The target is a DNRLRE domain-containing protein from Syntrophomonadaceae.

Target sequence: MATRISWTTGPIASSSDMSSIRILGLNNTSYTRQVSVRLYDLSFTPKRQIFNNTYSLRPFETLTVNLDVSNLEAWEAQASAFSSSVRFYVTGRSSDGRNRPGTTVMNSELIRF

Starting binder: SDEDEDEVRYAIKAAIYLIEKVSPEVAARLRRALDELLRNPKSEDARNHLIKVVMQVMDNNPDIKVDVD

Predicted complex (target, then binder):
Amino acid sequence: MATRISWTTGPIASSSDMSSIRILGLNNTSYTRQVSVRLYDLSFTPKRQIFNNTYSLRPFETLTVNLDVSNLEAWEAQASAFSSSVRFYVTGRSSDGRNRPGTTVMNSELIRF
Amino acid sequence: SDEDEDEVRYAIKAAIYLIEKVSPEVAARLRRALDELLRNPKSEDARNHLIKVVMQVMDNNPDIKVDVD
């Protein structure tokens, strides 16, 4: 039976080297899939959702979402779909647009929940 | 296919479960999506719309655990 599957970065502390994140999604199926992406500001109790959008991805379509995190002390990104064949990756980017060692520090293994 | 039908079946069950747990306004959105699917059971647009509404409702109500058998 299909069920909604979610993935999270877990909590990520911002750094001066990270101004934005890029969330990539790939619909690795032959069907149109609904995919959602969320961003939370962790400076609030409870955490505050500051971005939420749902996308229709055609078969084998990729999704790119760029989100500004430069004003956040800590954040969490989440993504959801009804198929484990939708894949997600999250990477951090520096303010000057260069690839930096910080992107490897800010990369996280997504946790299925 | 079986995967596509399973997704729609889950969305129907989830919508029915959620209607009893959410605000009247949100419940009305779910009911409208279900009604459209009932009128047009083979419509890909109606199927995708229901799935999208269910996704949005679950995203906005993370404390509600959808329990469908």
């Amino acid at each position: 039976m299909a069920t909604r599957i979610s993935w999270t970065t877990g909590p990520i502390a911002s750094s001066s080297d990270m101004s934005s994140i890029r969330i990539l999604g790939l619909n690795n199926t032959s069907y149109t899939r609904q995919v959602s992406v969320r961003l939370y500001d962790l400076s609030f109790t409870p955490k505050r959702q500051i971005f939420n959008n749902t996308y229709s991805l055609r078969p084998f379509e990729t999704l790119t979402v760029n989100l500004d995190v430069s004003n956040l002390e800590a954040w969490e990104a989440q993504a959801s779909a009804f198929s484990s064949s939708v894949r997600f990756y999250v990477t951090g980017r520096s303010s000057d647009g260069r690839n930096r060692p910080g992107t490897t520090v800010m990369n996280s293994e997504l946790i299925r929940f | 296919s079986d995967e596509d039908e399973d997704e729609v079946r889950y969305a129907i069950k989830a919508a029915i479960y959620l209607i009893e747990k959410v605000s009247p306004e949100v419940a009305a959105r779910l009911r409208r999506a279900l009604d459209e699917l009932l009128r047009n059971p083979k419509s890909e647009d109606a199927r995708n719309h229901l799935i999208k509404v269910v996704m949005q409702v679950m995203d906005n109500n993370p404390d509600i655990k959808v329990d469908v058998d």

All structures and outcomes here come from computed predictions, not from measurements of binding.

## Step 1: Q56I/D59E

The paired edit Q56I/D59E is predicted to be deleterious, and the starting design remains the incumbent. Both positions are on the binder's helix 3. Q56 only grazes target T54, whereas D59 forms salt bridges with target R4 and R38 and hydrogen-bonds to target S36. The variant cannot be placed reliably on the target. Disturbing D59 is the likelier cause, but this step cannot separate the edits.

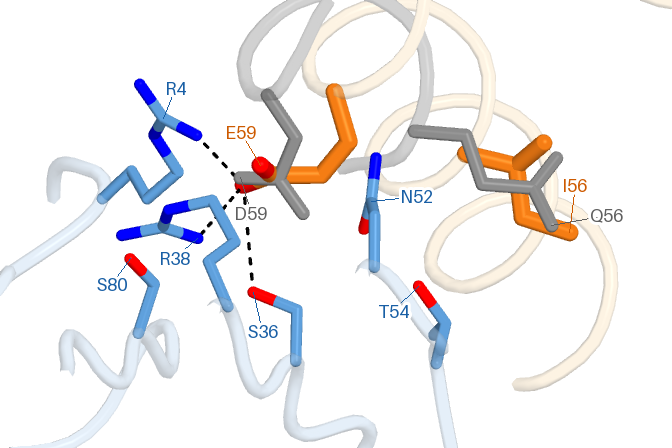
Q56I/D59E near target R4, S36, R38 and T54, with old side chains in gray, new ones in orange and target residues in blue. Throughout, dashed lines are the polar contacts of just the one model drawn; only those that persist from model to model count as bonds in the text.

## Step 2: K21G/S23P

K21G/S23P comes out neutral in the prediction and is not kept. Binder K21 lies in helix 1 and S23 in the following loop, and neither position engages the target consistently, before or after. Glycine and proline can both upset a backbone, but they appear to be tolerated here.

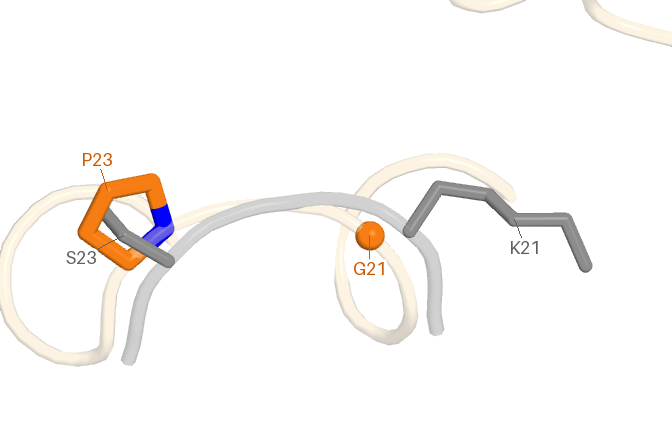
The binder's K21G/S23P edits, with no target residue near enough to draw.

## Step 3: M55E

M55E is predicted to be deleterious. From helix 3, the incumbent's methionine nestles among target R4, Q34, S36, T54, S80, A81 and F82, a patch made largely of strand residues. With glutamate, no convincing complex emerges. The patch probably wants a flexible, nonpolar side chain, and a carboxylate would be costly to strip of water there, even with target R4 nearby.

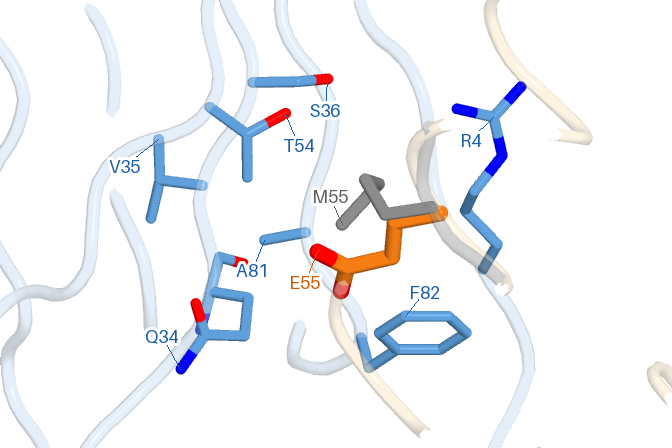
M55E, overlaid on the incumbent's pose, among target R4, Q34, V35, S36, T54, A81 and F82.

## Step 4: D59A

For D59A, the predicted effect is deleterious, and the binder's position on the target becomes uncertain. Alanine removes the carboxylate that pairs with target R4 and R38 and accepts a hydrogen bond from target S36. A methyl group suits a helix and is unlikely to clash, so the loss of those polar interactions is the natural explanation.

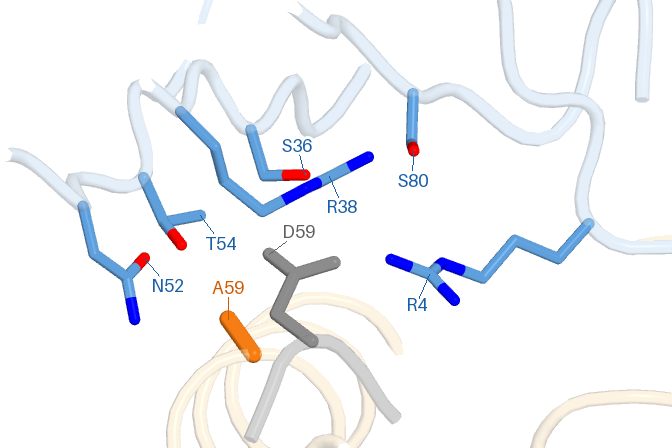
D59A beside target R4, S36, R38 and N52.

## Step 5: D59F

Putting in phenylalanine, D59F, is also predicted to be deleterious. An aromatic ring can stack against arginine, but it cannot reproduce the aspartate's salt bridges to target R4 and R38 or its hydrogen bond to target S36. Again there is no dependable model of the complex, which suggests that nonpolar bulk is no substitute for the acid.

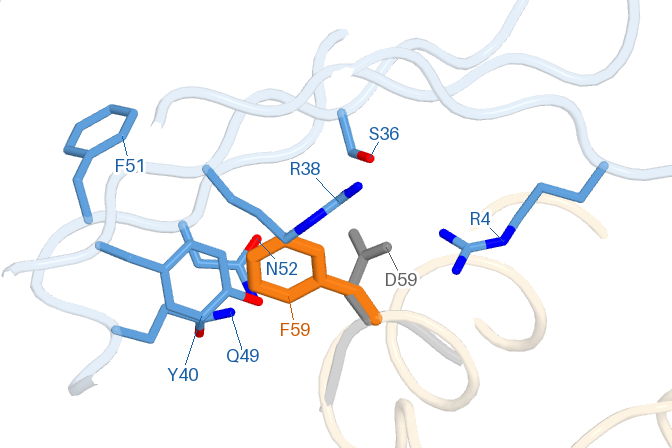
D59F, overlaid on the incumbent's pose, near target R4, S36, R38, Y40 and N52.

## Step 6: M58W

M58W is deleterious by prediction. Binder M58 sits about one helical turn beyond M55 and rests against target R4, the arginine that D59 also engages. The tryptophan variant finds no well-defined binding mode, so its contacts cannot be read. A large, rigid ring may be unable to fit beside that arginine as the pliable methionine does.

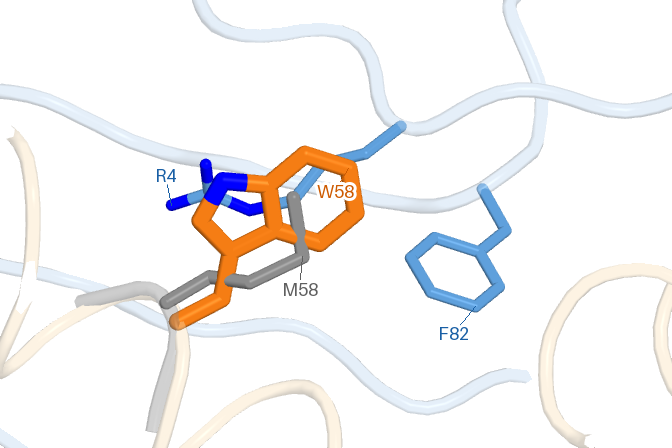
M58W with target R4 and F82.

## Step 7: S1D/N60A

Together, S1D/N60A are predicted to be neutral, and neither is carried forward. At the binder's N-terminus, S1 lies against target Y31 and hydrogen-bonds to it, while N60 on helix 3 hydrogen-bonds to target N52. The replacements only brush those partners. Both bonds seem dispensable, perhaps because water can satisfy such groups equally well at the rim of an interface.

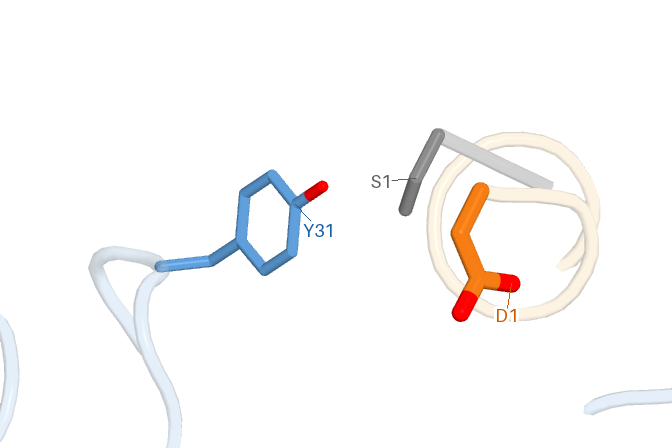
The S1D edit next to target Y31.

## Step 8: I51V

Trimming a methyl group with I51V has a neutral predicted effect, so isoleucine stays. Either residue leans from helix 3 onto target Q34 and F82, although with valine, binder M55 loses its contact with target Q34. The isoleucine's extra methyl apparently adds little.

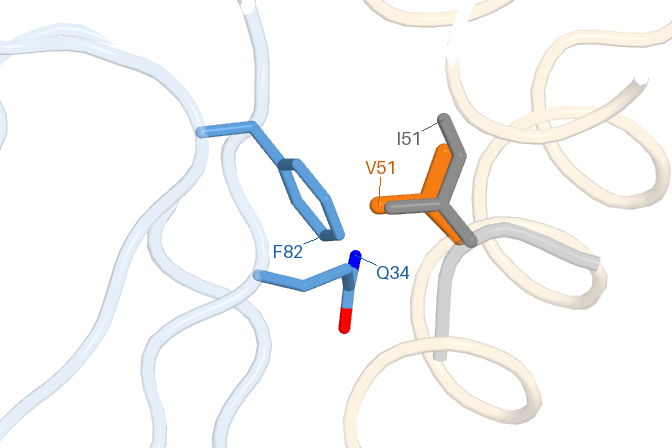
I51V against target Q34 and F82.

## Step 9: D59E

On its own, D59E is predicted to be deleterious. The charge is retained, yet the variant cannot be docked with any certainty, so this edit alone is enough to account for step 1. The extra methylene presumably moves the carboxylate out of register with target R4, R38 and S36. Reach appears to matter here as well as charge.

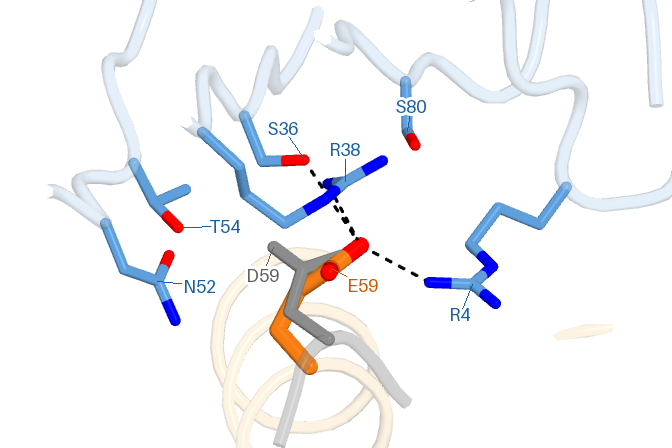
D59E near target R4, S36, R38 and N52.

## Step 10: N60V

The prediction for N60V is neutral, and the incumbent stands. Valine gives up the asparagine's hydrogen bond to target N52 and makes only glancing contact with target Q49 and N52. This agrees with step 7: although it directly follows the demanding D59, binder position 60 seems to contribute little.

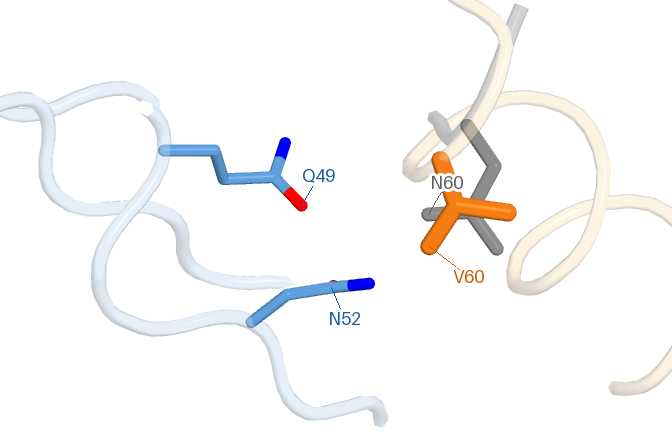
N60V alongside target Q49 and N52.

## Step 11: K52S/P62E

K52S/P62E is predicted to be beneficial and becomes the incumbent. On helix 3, binder K52 touches target Q34 and T54, and the shorter serine keeps only Q34. In the loop after that helix, P62 has no lasting contact, but glutamate forms a salt bridge with target R38 and both lies against and hydrogen-bonds to target Y40. Binder M55 also trades contact with target Q34 for V35.

The new acid is an appealing explanation, since it extends the interface across a basic patch. Removing a lysine could also help against an arginine-rich surface, however, and neither edit is tested alone.

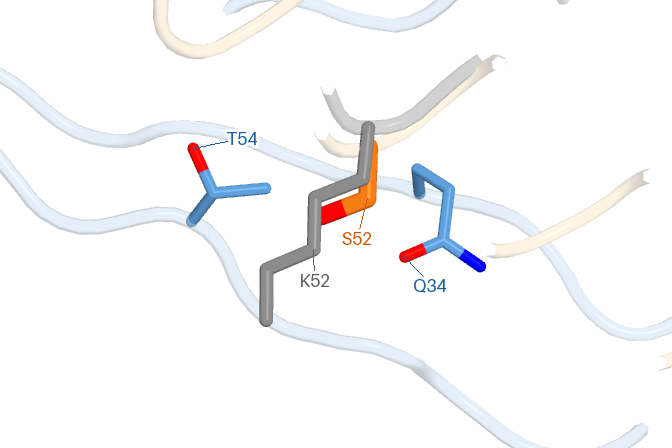
The K52S edit with target Q34 and T54.

## Step 12: M58R

Against the new incumbent, M58R is predicted to be deleterious. Where methionine offers target R4 a nonpolar surface, arginine brings a positive charge close to it. Binder M55 loses its backbone hydrogen bond to target R4 and its contact with target T54, and binder Y10 parts from target T3. Repulsion plausibly unsettles this region, and, as with tryptophan, added size may contribute.

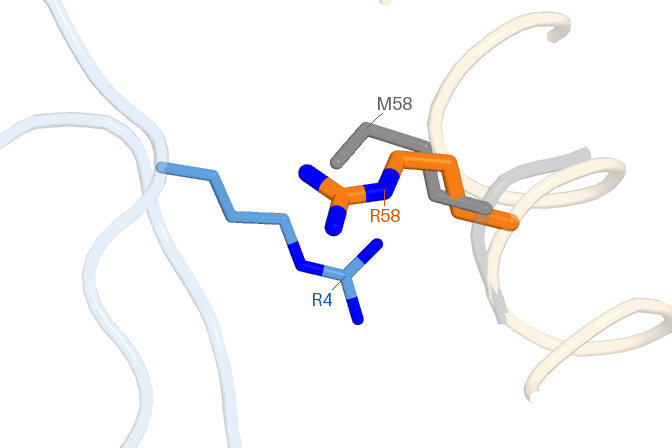
M58R next to target R4.

## Step 13: I51L

I51L is predicted to be strongly beneficial, and it joins K52S/P62E in the incumbent. Leucine meets the same target residues as isoleucine, Q34 and F82. Elsewhere, binder E62 gains a hydrogen bond to target Q49, and binder M55 regains contact with target Q34 while losing its backbone hydrogen bond to target R4.

These shifts do not by themselves explain so large a gain. Leucine branches farther from the backbone and favors a helix more than isoleucine or valine does, so it may seat helix 3 better against the target.

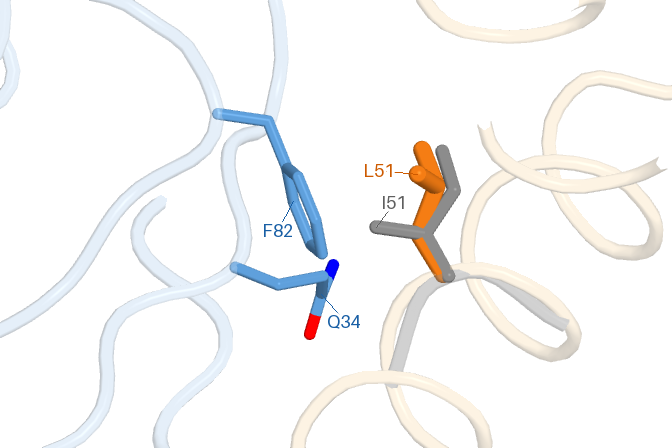
I51L against target Q34 and F82.

## Step 14: L51V

With L51V, the prediction is strongly deleterious. Valine still reaches target Q34 and F82, but binder E62 loses its hydrogen bond to target Q49 and binder D59 its contact with target N52. The backbone hydrogen bond from binder M55 to target R4 returns, evidently without compensating. Valine is on a par with isoleucine in step 8, so leucine's advantage probably lies in its shape more than its size.

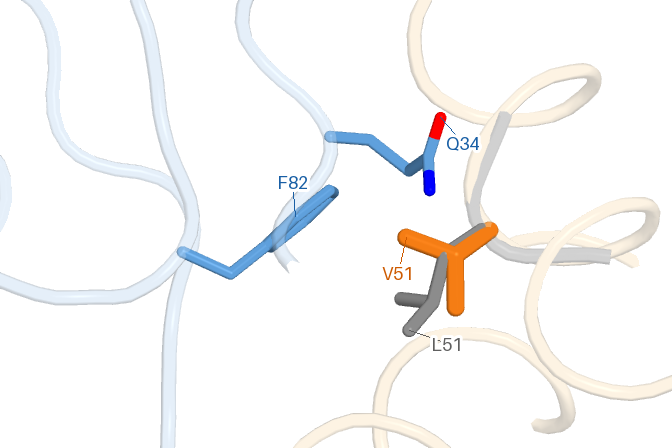
L51V beside target Q34 and F82.

## Step 15: M55T/D59N

The combination M55T/D59N is predicted to be strongly deleterious, and no trustworthy complex is obtained. Threonine is short and polar, and unlikely to cover the methionine's patch around target Q34, S36 and F82. Asparagine keeps the aspartate's shape but lacks the charge for salt bridges with target R4 and R38. Either edit could be responsible, or both.

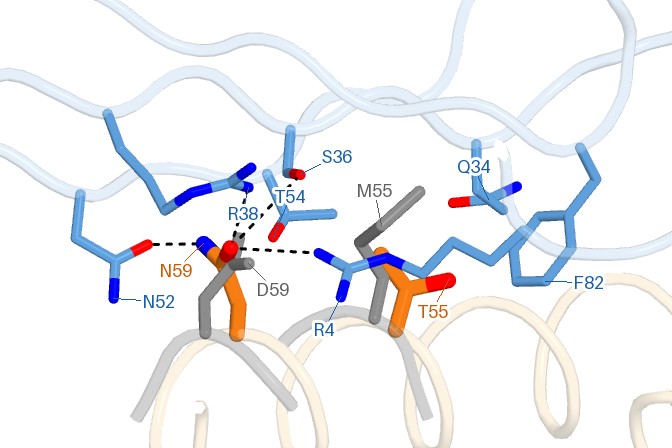
M55T/D59N among target R4, Q34, S36, R38, N52, T54 and F82.

## Step 16: M55Q

M55Q likewise has a strongly deleterious predicted effect. Glutamine hydrogen-bonds to target R4 and to the backbone of target Q34, and it still touches target S36 and F82. It lacks the methionine's contacts with target V35, T54, S80 and A81. Since glutamine is uncharged and of similar length, this result and M55E together suggest that the site values broad nonpolar contact over new hydrogen bonds.

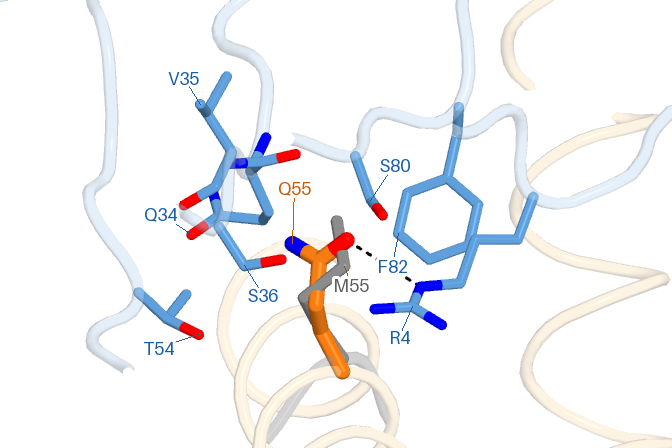
M55Q amid target R4, Q34, V35, S36, T54, S80 and F82.

## Step 17: S23P/L51V

S23P/L51V is predicted to be strongly deleterious. Binder position 23 stays clear of the interface, and valine keeps its contacts with target Q34 and F82. As in step 14, binder D59 loses target N52 and binder E62 loses target Q49. Binder M55 also leaves target Q34, while binder S1 gains a hydrogen bond to target Y31. L51V alone causes a comparable drop, so there is no need to invoke the proline.

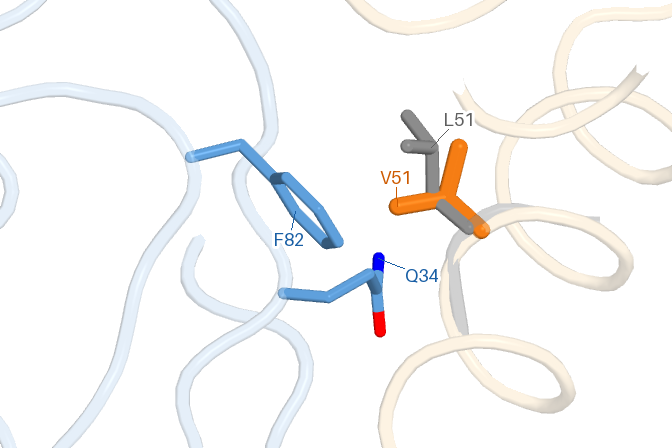
The L51V edit with target Q34 and F82.

## Step 18: E62R

The charge reversal E62R is strongly deleterious in the prediction. Arginine still hydrogen-bonds to target Y40, but the salt bridge to target R38, the hydrogen bond to target Q49 and the close packing with target Y40 are gone. Binder D59 also loses its backbone hydrogen bond to target Q49 and its contact with target N52, and binder D6 comes away from target A2. This supports a preference for an acid near target R38, though a reversal cannot tell us how much P62E contributes in step 11.

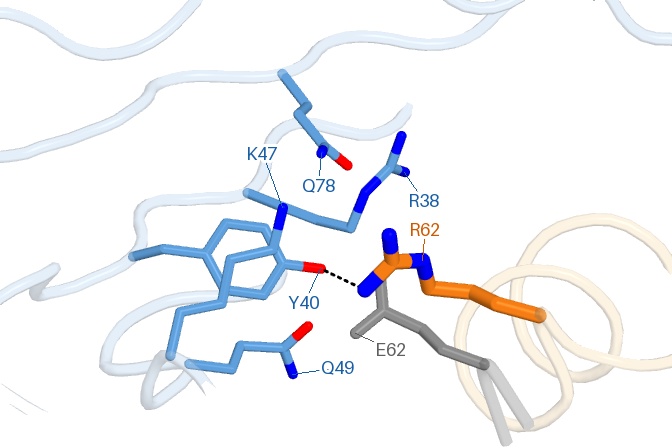
E62R near target R38, Y40, K47, Q49 and Q78.

## What the target wants

The best design overall is the incumbent from step 13, carrying I51L/K52S/P62E. It has a confidently modelled interface and is predicted to be a large improvement on the start.

Final binder: SDEDEDEVRYAIKAAIYLIEKVSPEVAARLRRALDELLRNPKSEDARNHLLSVVMQVMDNNEDIKVDVD

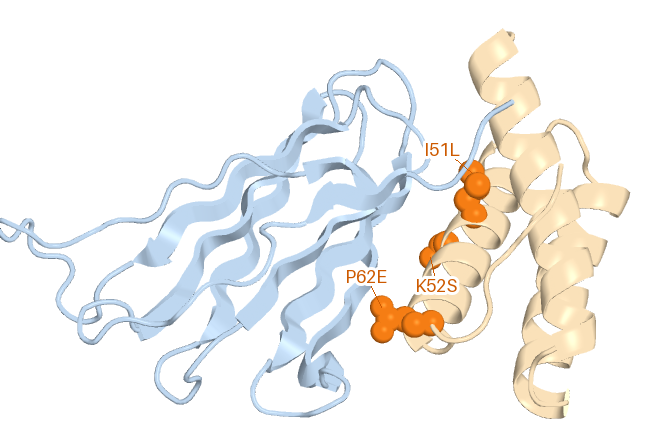
The final complex, with the target in pale blue, the binder in pale orange and the side chains that differ from the start as orange spheres.

The predictions favor a helix that lays nonpolar side chains on the target's strands and presents acids to its arginines. On the binder, that means leucine at 51 against target Q34 and F82, methionine at 55 across the patch around target S36 and F82, and methionine at 58 beside target R4. Position 59 favors aspartate specifically, bridging target R4 and R38. Glutamate at 62 extends the network to target Y40 and Q49, accompanied by serine at 52, whose own contribution is unresolved.

Helix 1 supplies the other side of the modelled interface, with binder E3, D4 and E7 pairing with target R33, and binder Y10 resting on target F82 and the target's N-terminal residues. These positions are untested, whereas binder positions 1, 21, 23 and 60 tolerate the edits tried.

The predictions argue against β-branched residues in place of leucine at 51, polar residues at 55, bulky or basic ones at 58, a longer or uncharged side chain at 59, and a positive charge at 62.